# Mutational analysis of a minibinder against a CENP-V/GFA domain-containing protein

The target is a CENP-V/GFA domain-containing protein from Pontibacterium.

Target sequence: MSQHSGRRYCGQCHCGNIKYQFETERVLDARNSRECQCEFCLMHRNLYQSDPDGKLVIDVGDAQQLNAYQFGHKTANFLICRNCGVMPVVTSEIDGQLYAVINVNCLQPRLVLAEGESVVPMVFSDEKVGPRLARRKKNWIADVTLTQNIGL

Starting binder sequence: QRELSPEEEAAEIAAADRNYGRQQVEHLRRERRRRGPRAGLTASEELLYAQVRENYADDPEIRELLAEFERELAQ

Modelled complex:
């Protein structure tokens, strides 16, 4: 159960169609961001953070503007806004439960990374599907709600 | 590729988890070393260090990496 001392971090894609609210007791610091070294993540320079005890609410204002992009093992959805091209969240459904990491570059206000400071580079290229899903279950946000406006 | 036994799958999961922990400890050591031989940890590094210690309390390889790092800090 979240307590009064918890922290709330809000972010979005550039146009605001994909928004998130991340609740955690952790202090998010830009230097603790993980940068996956795979080609796709390097092209975007996405910076990820998560908390397995945290809570994430994702709201998509117009579901037709959501691109749930997959590649490789296709075990994750990279949620990219079709309108502005920004990717705020990666999700993975594992055993009927939704897990996620946030792209902290989408936070408002953004975390400050000073010139010369580094993030945590991560290499996962040799992981098979099973080990990869197990790592997400241990380390990703495990309380995730995704709401999309499908328009009636 | 062949099916893995439950024991082989468990071993691969453990290896991937250890690799994740190892990369975090190696990052802490590298960043501190860049600042000098007597540098302490930044506030963000203290948080990462505490998380790794907690998450890998039962992993003897990660515990040994942390012990090496702790000896470096104590110099």
């Amino acid at each position: 159960m979240s307590q009064h001392s918890g922290r709330r971090y809000c972010g979005q894609c550039h146009c605001g169609n994909i928004k998130y609210q991340f609740e955690t007791e952790r202090v998010l610091d830009a230097r603790n961001s993980r940068e996956c070294q795979c080609e796709f993540c390097l092209m975007h320079r996405n910076l990820y953070q998560s908390d397995p005890d945290g809570k994430l609410v994702i709201d998509v204002g117009d579901a037709q503007q959501l691109n749930a992009y997959q590649f490789g093992h296709k075990t994750a959805n990279f949620l990219i806004c079709r309108n502005c091209g920004v990717m705020p969240v990666v999700t993975s459904e594992i055993d009927g439960q939704l897990y996620a990491v946030i792209n902290v570059n989408c936070l408002q206000p953004r975390l400050v990374l000073a010139e010369g400071e580094s993030v945590v580079p991560m290499v996962f290229s040799d992981e098979k599907v099973g080990p990869r899903l197990a790592r997400r279950k241990k380390n990703w946000i495990a309380d995730v709600t995704l709401t999309q406006n499908i328009g009636l | 590729q062949r099916e893995l036994s439950p024991e082989e799958e468990a071993a691969e999961i453990a290896a991937a988890d250890r690799n994740y922990g190892r990369q975090q400890v190696e990052h802490l050591r590298r960043e501190r070393r860049r600042r000098g031989p007597r540098a302490g940890l930044t506030a963000s590094e203290e948080l990462l260090y505490a998380q790794v210690r907690e998450n890998y309390a039962d992993d003897p390889e990660i515990r040994e990496l942390l012990a090496e790092f702790e000896r470096e800090l104590a110099q």

All structures and binding effects described here are computed predictions, not measurements.

## Helix 1, from position 9 to position 24

The first mutant combines E9G and D17N, and its predicted binding is much weaker than that of the starting design. In the starting binder, E9 only grazes target G130, whereas D17 lies against target K138 and forms a salt bridge with it. The model cannot place the mutant on the target with confidence. Asparagine lacks the charge needed for the salt bridge, and glycine tends to destabilize a helix, so either mutation could be responsible. Both are discarded.

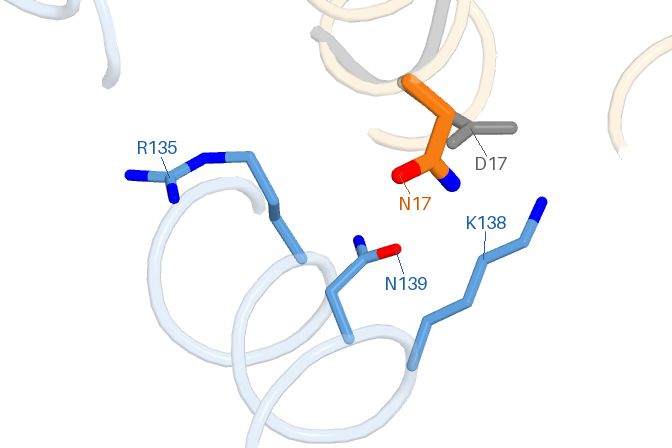
Close-up of D17N near target R135, K138 and N139, with the old side chain in gray, the new one in orange and the target's residues in blue. Dashes in these pictures mark polar contacts in a single prediction; the text counts only contacts that most of the models share.

Q24M gives a predicted gain over the starting design. The binder's glutamine rests on target M122, but the methionine makes no lasting contact with the target, so the contacts do not explain the gain. Methionine is well suited to a helix and may help the binder hold its shape. This mutant becomes the best design so far.

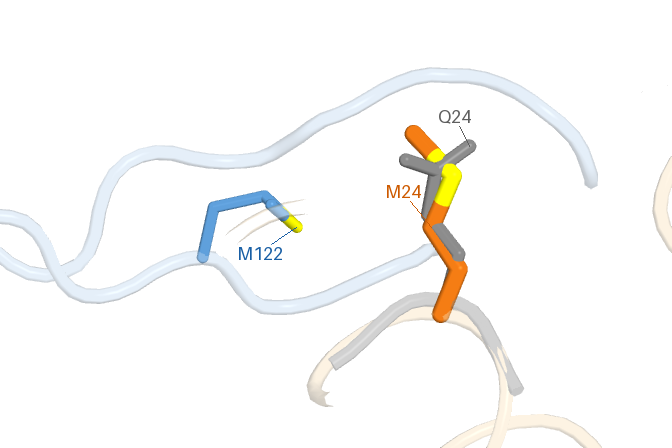
Q24M shown with target M122.

Added to that design, N19A is predicted to be harmless. Binder N19 only brushes target V123, and alanine has no persistent contact there. The amide seems to contribute little, but removing it brings no advantage, and N19 stays.

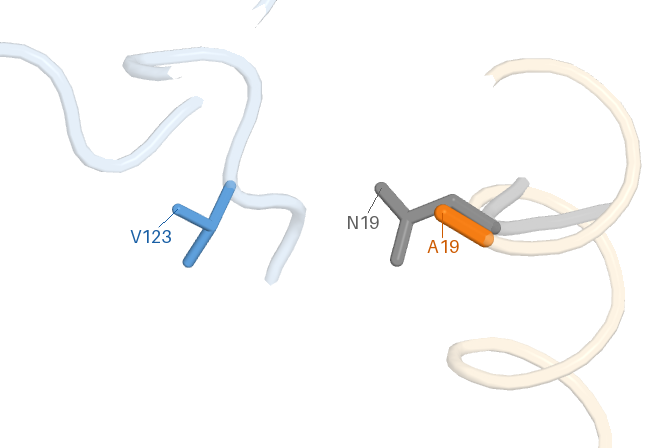
N19A shown with target V123.

For I13Y, the predicted effect is neutral. Binder I13 sits against P131 and A134 on a target helix, and tyrosine keeps these contacts while also reaching G130. This small, nonpolar patch appears to accommodate the ring without rewarding its extra reach. The best design so far keeps isoleucine.

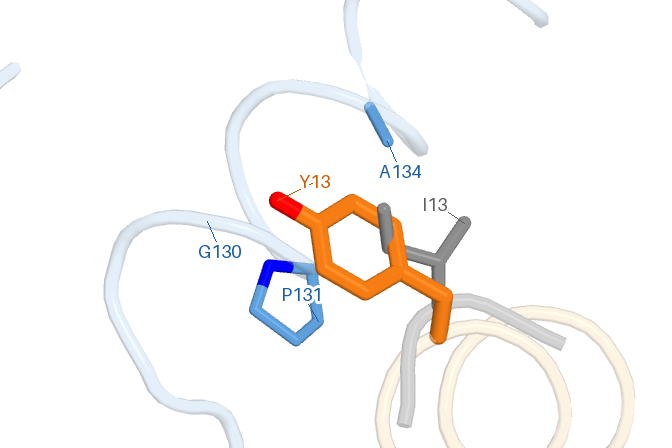
I13Y beside target G130, P131 and A134.

## The target's loops near R26, N32 and V120

A mutant carrying R30M and Q51D is less likely to bind, by the model, than the best design so far. Binder R30 has only a glancing contact with target P121, which methionine does not maintain. On helix 2, binder Q51 hardly meets target R26, while aspartate forms a salt bridge with it. That attractive pairing is not enough to make the mutant better. Aspartate's poor fit within helices may carry a cost, as may the removal of R30, but the two effects cannot be separated. Neither mutation is kept.

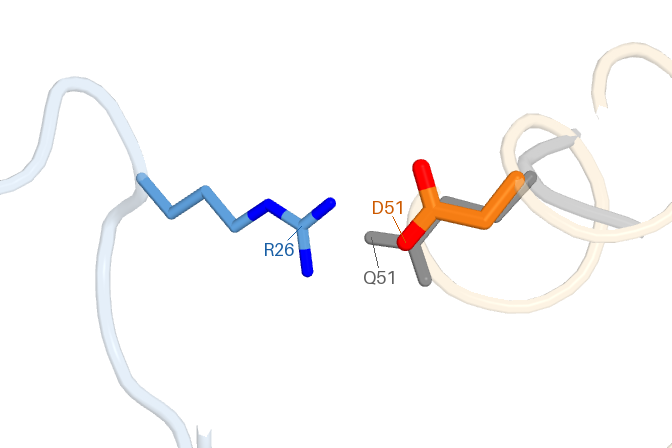
Q51D shown with target R26.

L48A produces a large predicted loss. Binder L48 touches target N32 and V120 only lightly, and alanine has no stable contact with the target. The effects spread, however. Binder Q23, H27 and S44 lose their packing against target V123, P121 and R31, respectively. Meanwhile, binder N19 gains a hydrogen bond to the backbone of target V123, and H27 gains one to the backbone of target R31 and settles against V119. This rearrangement suggests that the leucine helps position the two helices on the target, a role its sparse direct contacts would conceal. L48 is retained.

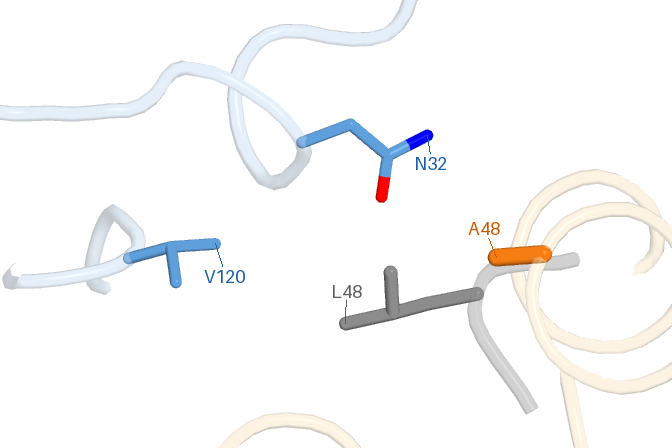
L48A near target N32 and V120.

The predicted effect of L47Y is negative. Binder L47 just reaches target N32, whereas tyrosine lies against target R26 and forms a hydrogen bond with it. Elsewhere, binder H27 loses contact with target P121. The larger ring may shift the binder as it reaches for the arginine, although the contacts give no firm explanation. The design keeps L47.

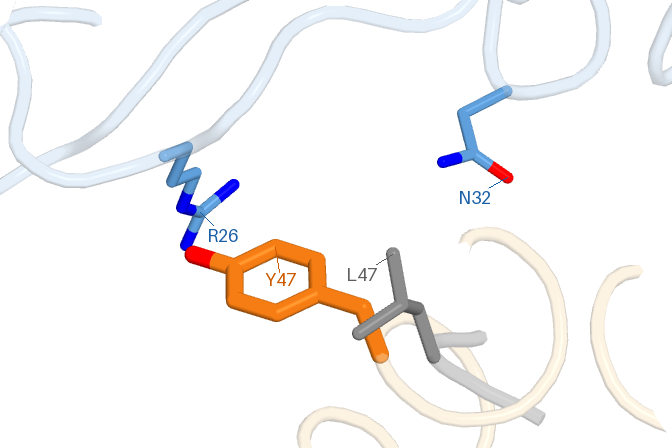
L47Y shown with target R26 and N32.

With H27L, the binder is far less likely to bind, by the model. In the best design so far, binder H27 rests on V120 and P121, at the start of a target strand, and the mutant has no reliably predicted binding arrangement. Leucine might seem a natural partner for these nonpolar residues, but it has neither the flat shape nor the polar nitrogens of histidine. One or both features may matter beside this stretch of target backbone, and H27 remains.

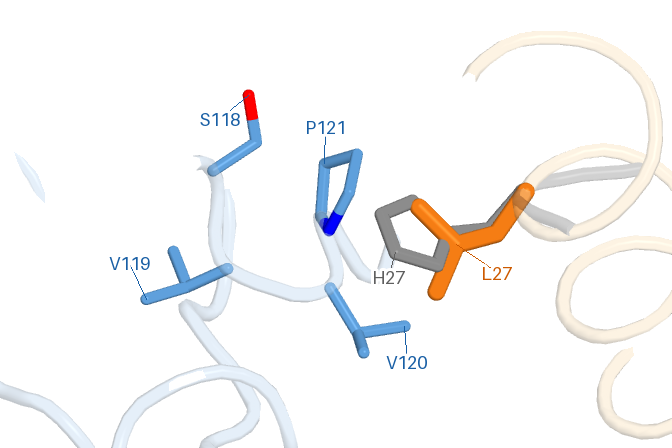
H27L beside target S118, V119, V120 and P121, with the mutant superimposed on the earlier design's pose.

## Contacts with target R26, K128 and K138

Together, Q51R and N55S are predicted to be helpful. Where binder Q51 makes only marginal contact with target R26, arginine packs against it, despite bringing two positive charges close together. Binder N55 scarcely touches target K138 in the preceding design, and serine forms a hydrogen bond with it. Arginines can stack through their flat guanidinium groups, which may offset the repulsion, and serine offers lysine a compact polar partner. Neither mutation is tested alone, so the gain belongs to the pair. Both join Q24M in the best design so far.

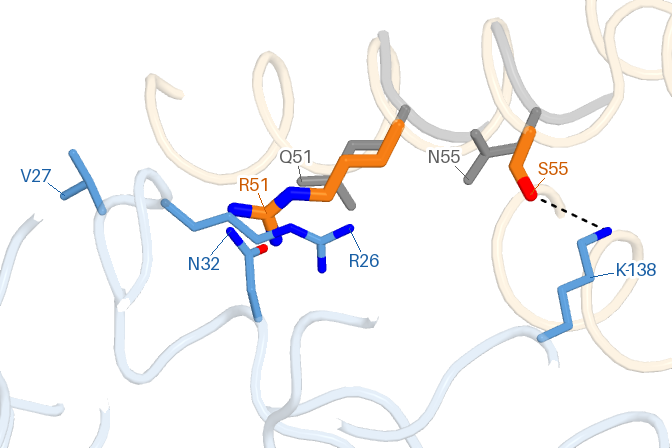
Q51R and N55S shown with target R26, V27, N32 and K138.

The combination of E12A and Q23E has a strongly negative predicted effect. Binder E12 lies along target K128 and forms a salt bridge with it, but alanine gives up both interactions and touches P131 instead. Binder Q23 contacts target M122 and V123 and makes a hydrogen bond to the V123 backbone, while glutamate keeps only the M122 contact. Binder H27 also moves from target P121 to V119, forming a hydrogen bond with its backbone. The lost salt bridge, a new charge beside nonpolar residues, or both could account for the result. The pair is rejected.

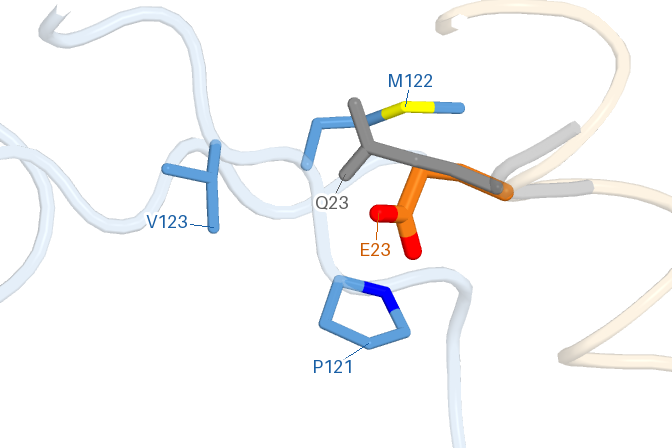
Q23E near target P121, M122 and V123.

D17E is predicted to be very harmful. Like the binder's aspartate, glutamate packs against target K138 and forms a salt bridge with it, and it even adds a hydrogen bond to target N139. Binder S55, however, loses its hydrogen bond to K138. These changes do not readily explain so large an effect. The extra methylene group may force a less favorable geometry around the lysine, which would make length as important as charge. D17 is kept.

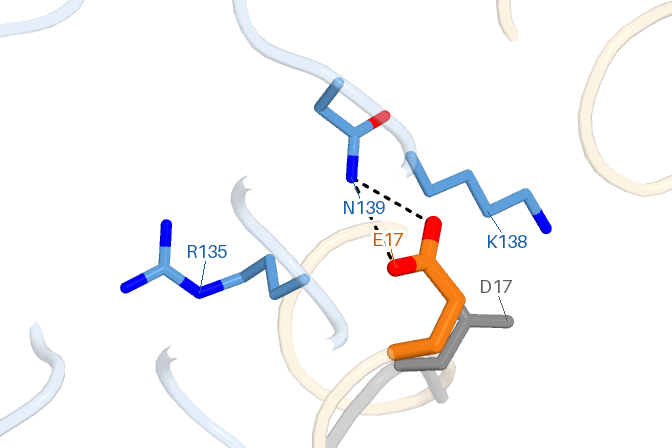
D17E beside target R135, K138 and N139.

## The target's helix at P131 and the segment around V123

Predicted binding is about the same with I13V. The smaller side chain still meets target A134 but no longer packs on P131, so this patch appears to tolerate some loss of nonpolar contact. The hydrogen bond from binder S55 to target K138 disappears here too, which suggests that its loss alone does not explain the D17E result. The mutation is not adopted.

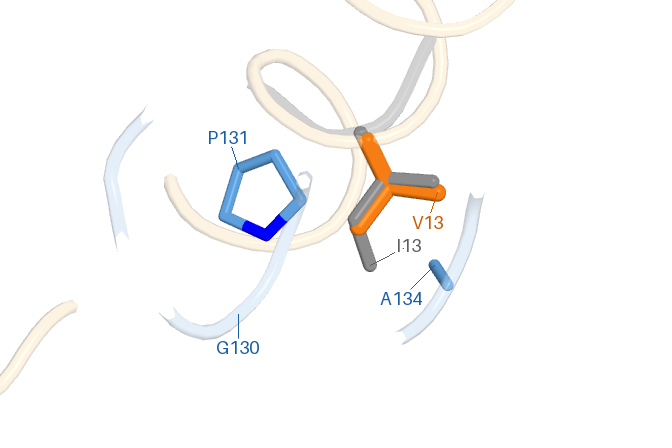
I13V shown with target G130, P131 and A134.

I13W makes predicted binding much weaker. Tryptophan retains the isoleucine's contacts with target P131 and A134 and adds G130. Tyrosine touches the same residues without penalty, so the contacts cannot distinguish the two outcomes. Since valine, isoleucine and tyrosine are all tolerated, the double ring may simply be too bulky to sit well against the target helix. I13 stays in place.

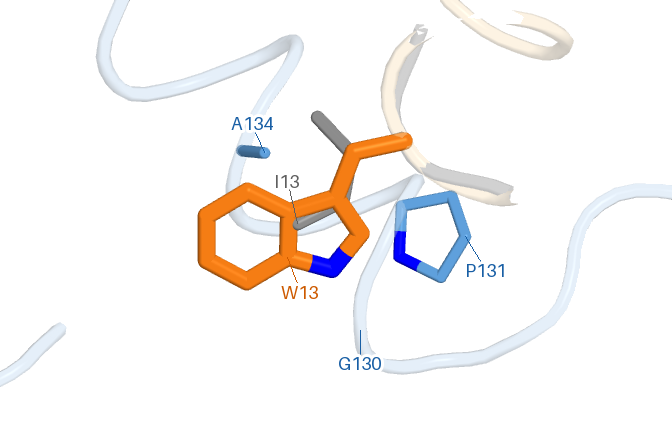
I13W against target G130, P131 and A134.

Q23M brings neither a predicted gain nor a predicted loss. Methionine keeps the binder's contacts with target M122 and V123 and extends them to F124, but lacks the glutamine's hydrogen bond to the V123 backbone. Added nonpolar packing may compensate for the missing bond. That bond is therefore unlikely to be essential, or to be the sole cause of the predicted loss with E12A and Q23E. The best design so far retains Q23.

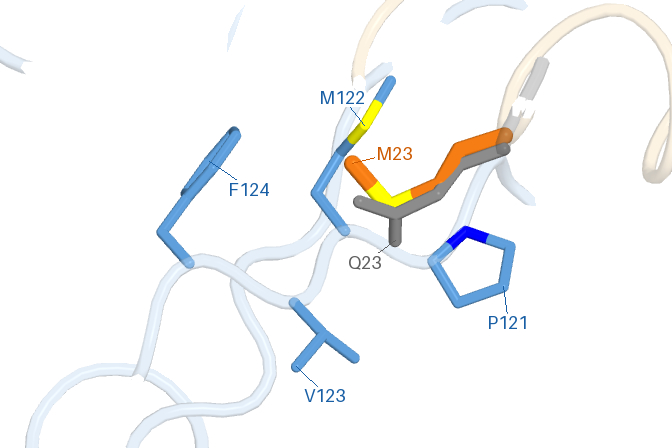
Q23M beside target P121, M122, V123 and F124.

## The target's loops at R31 and S118

The predicted effect of S44A is positive. Binder S44 rests on target D29 and R31, forms a hydrogen bond with R31, and makes another through its own backbone to target N32. Alanine preserves the packing and the backbone bond but loses the bond to R31, and binder H27 also loses contact with target P121. No new contact accounts for the gain. Alanine may stabilize helix 2 while fitting the same small space, with no hydroxyl to strip of water on binding. S44A is carried into the best design so far.

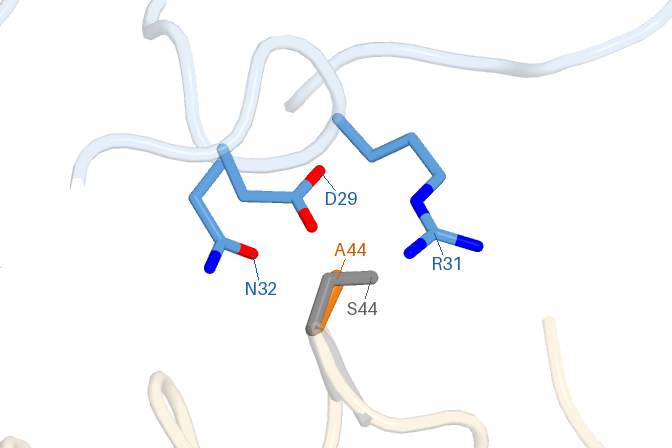
S44A shown with target D29, R31 and N32.

E31Q leaves predicted binding essentially unchanged. At binder position 31, glutamate and glutamine both merely skim target S118, while elsewhere binder A16 gains a contact with target E127. The charge at this peripheral position appears to matter little, and E31 is retained.

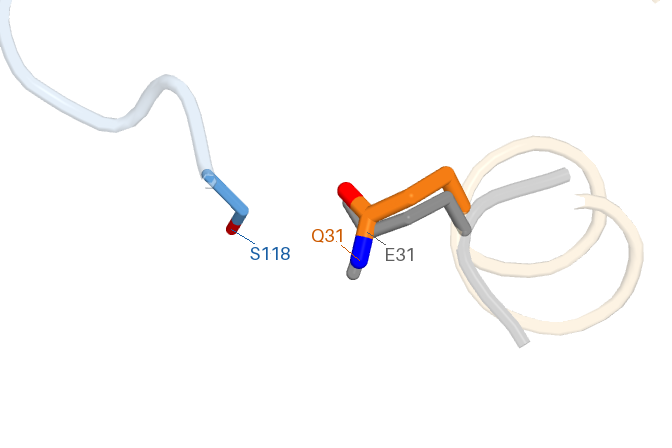
E31Q near target S118.

## The interface as a whole

The best design overall carries Q24M, S44A, Q51R and N55S. Its predicted binding is much stronger than that of the starting design, and its interface is modelled with confidence.

Final binder sequence: QRELSPEEEAAEIAAADRNYGRQMVEHLRRERRRRGPRAGLTAAEELLYARVRESYADDPEIRELLAEFERELAQ

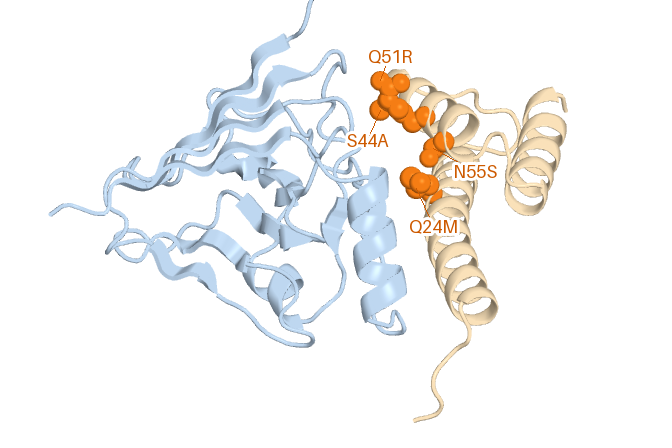
The whole final complex, with the target in pale blue, the binder in pale orange and the side chains that differ from the start as orange spheres.

On helix 1, the predictions favor a short acidic side chain at binder position 17 for target K138, and histidine at 27 against target V120. They also support keeping E12 opposite target K128, although it is never changed alone. Position 13 accepts valine, isoleucine or tyrosine near target A134, and position 23 accepts glutamine or methionine beside target M122 and V123. Methionine is preferred to glutamine at 24, while 19 and 31 tolerate the mutations tried. Binder Y20 forms a hydrogen bond with target R34 and packs among R34, M122, F124, R135 and N139. It appears central, but no mutant tests it.

On helix 2, the predictions favor a small alanine at 44 against target D29 and R31, leucines at 47 and 48, and the pairing of R51 and S55 toward target R26 and K138. They disfavor tryptophan at 13, glutamate at 17, leucine at 27, tyrosine at 47 and alanine at 48, as well as the combinations E9G with D17N, R30M with Q51D, and E12A with Q23E. Overall, the predictions for this target appear to favor side chains of suitable size and shape over those that merely add a hydrogen bond or salt bridge.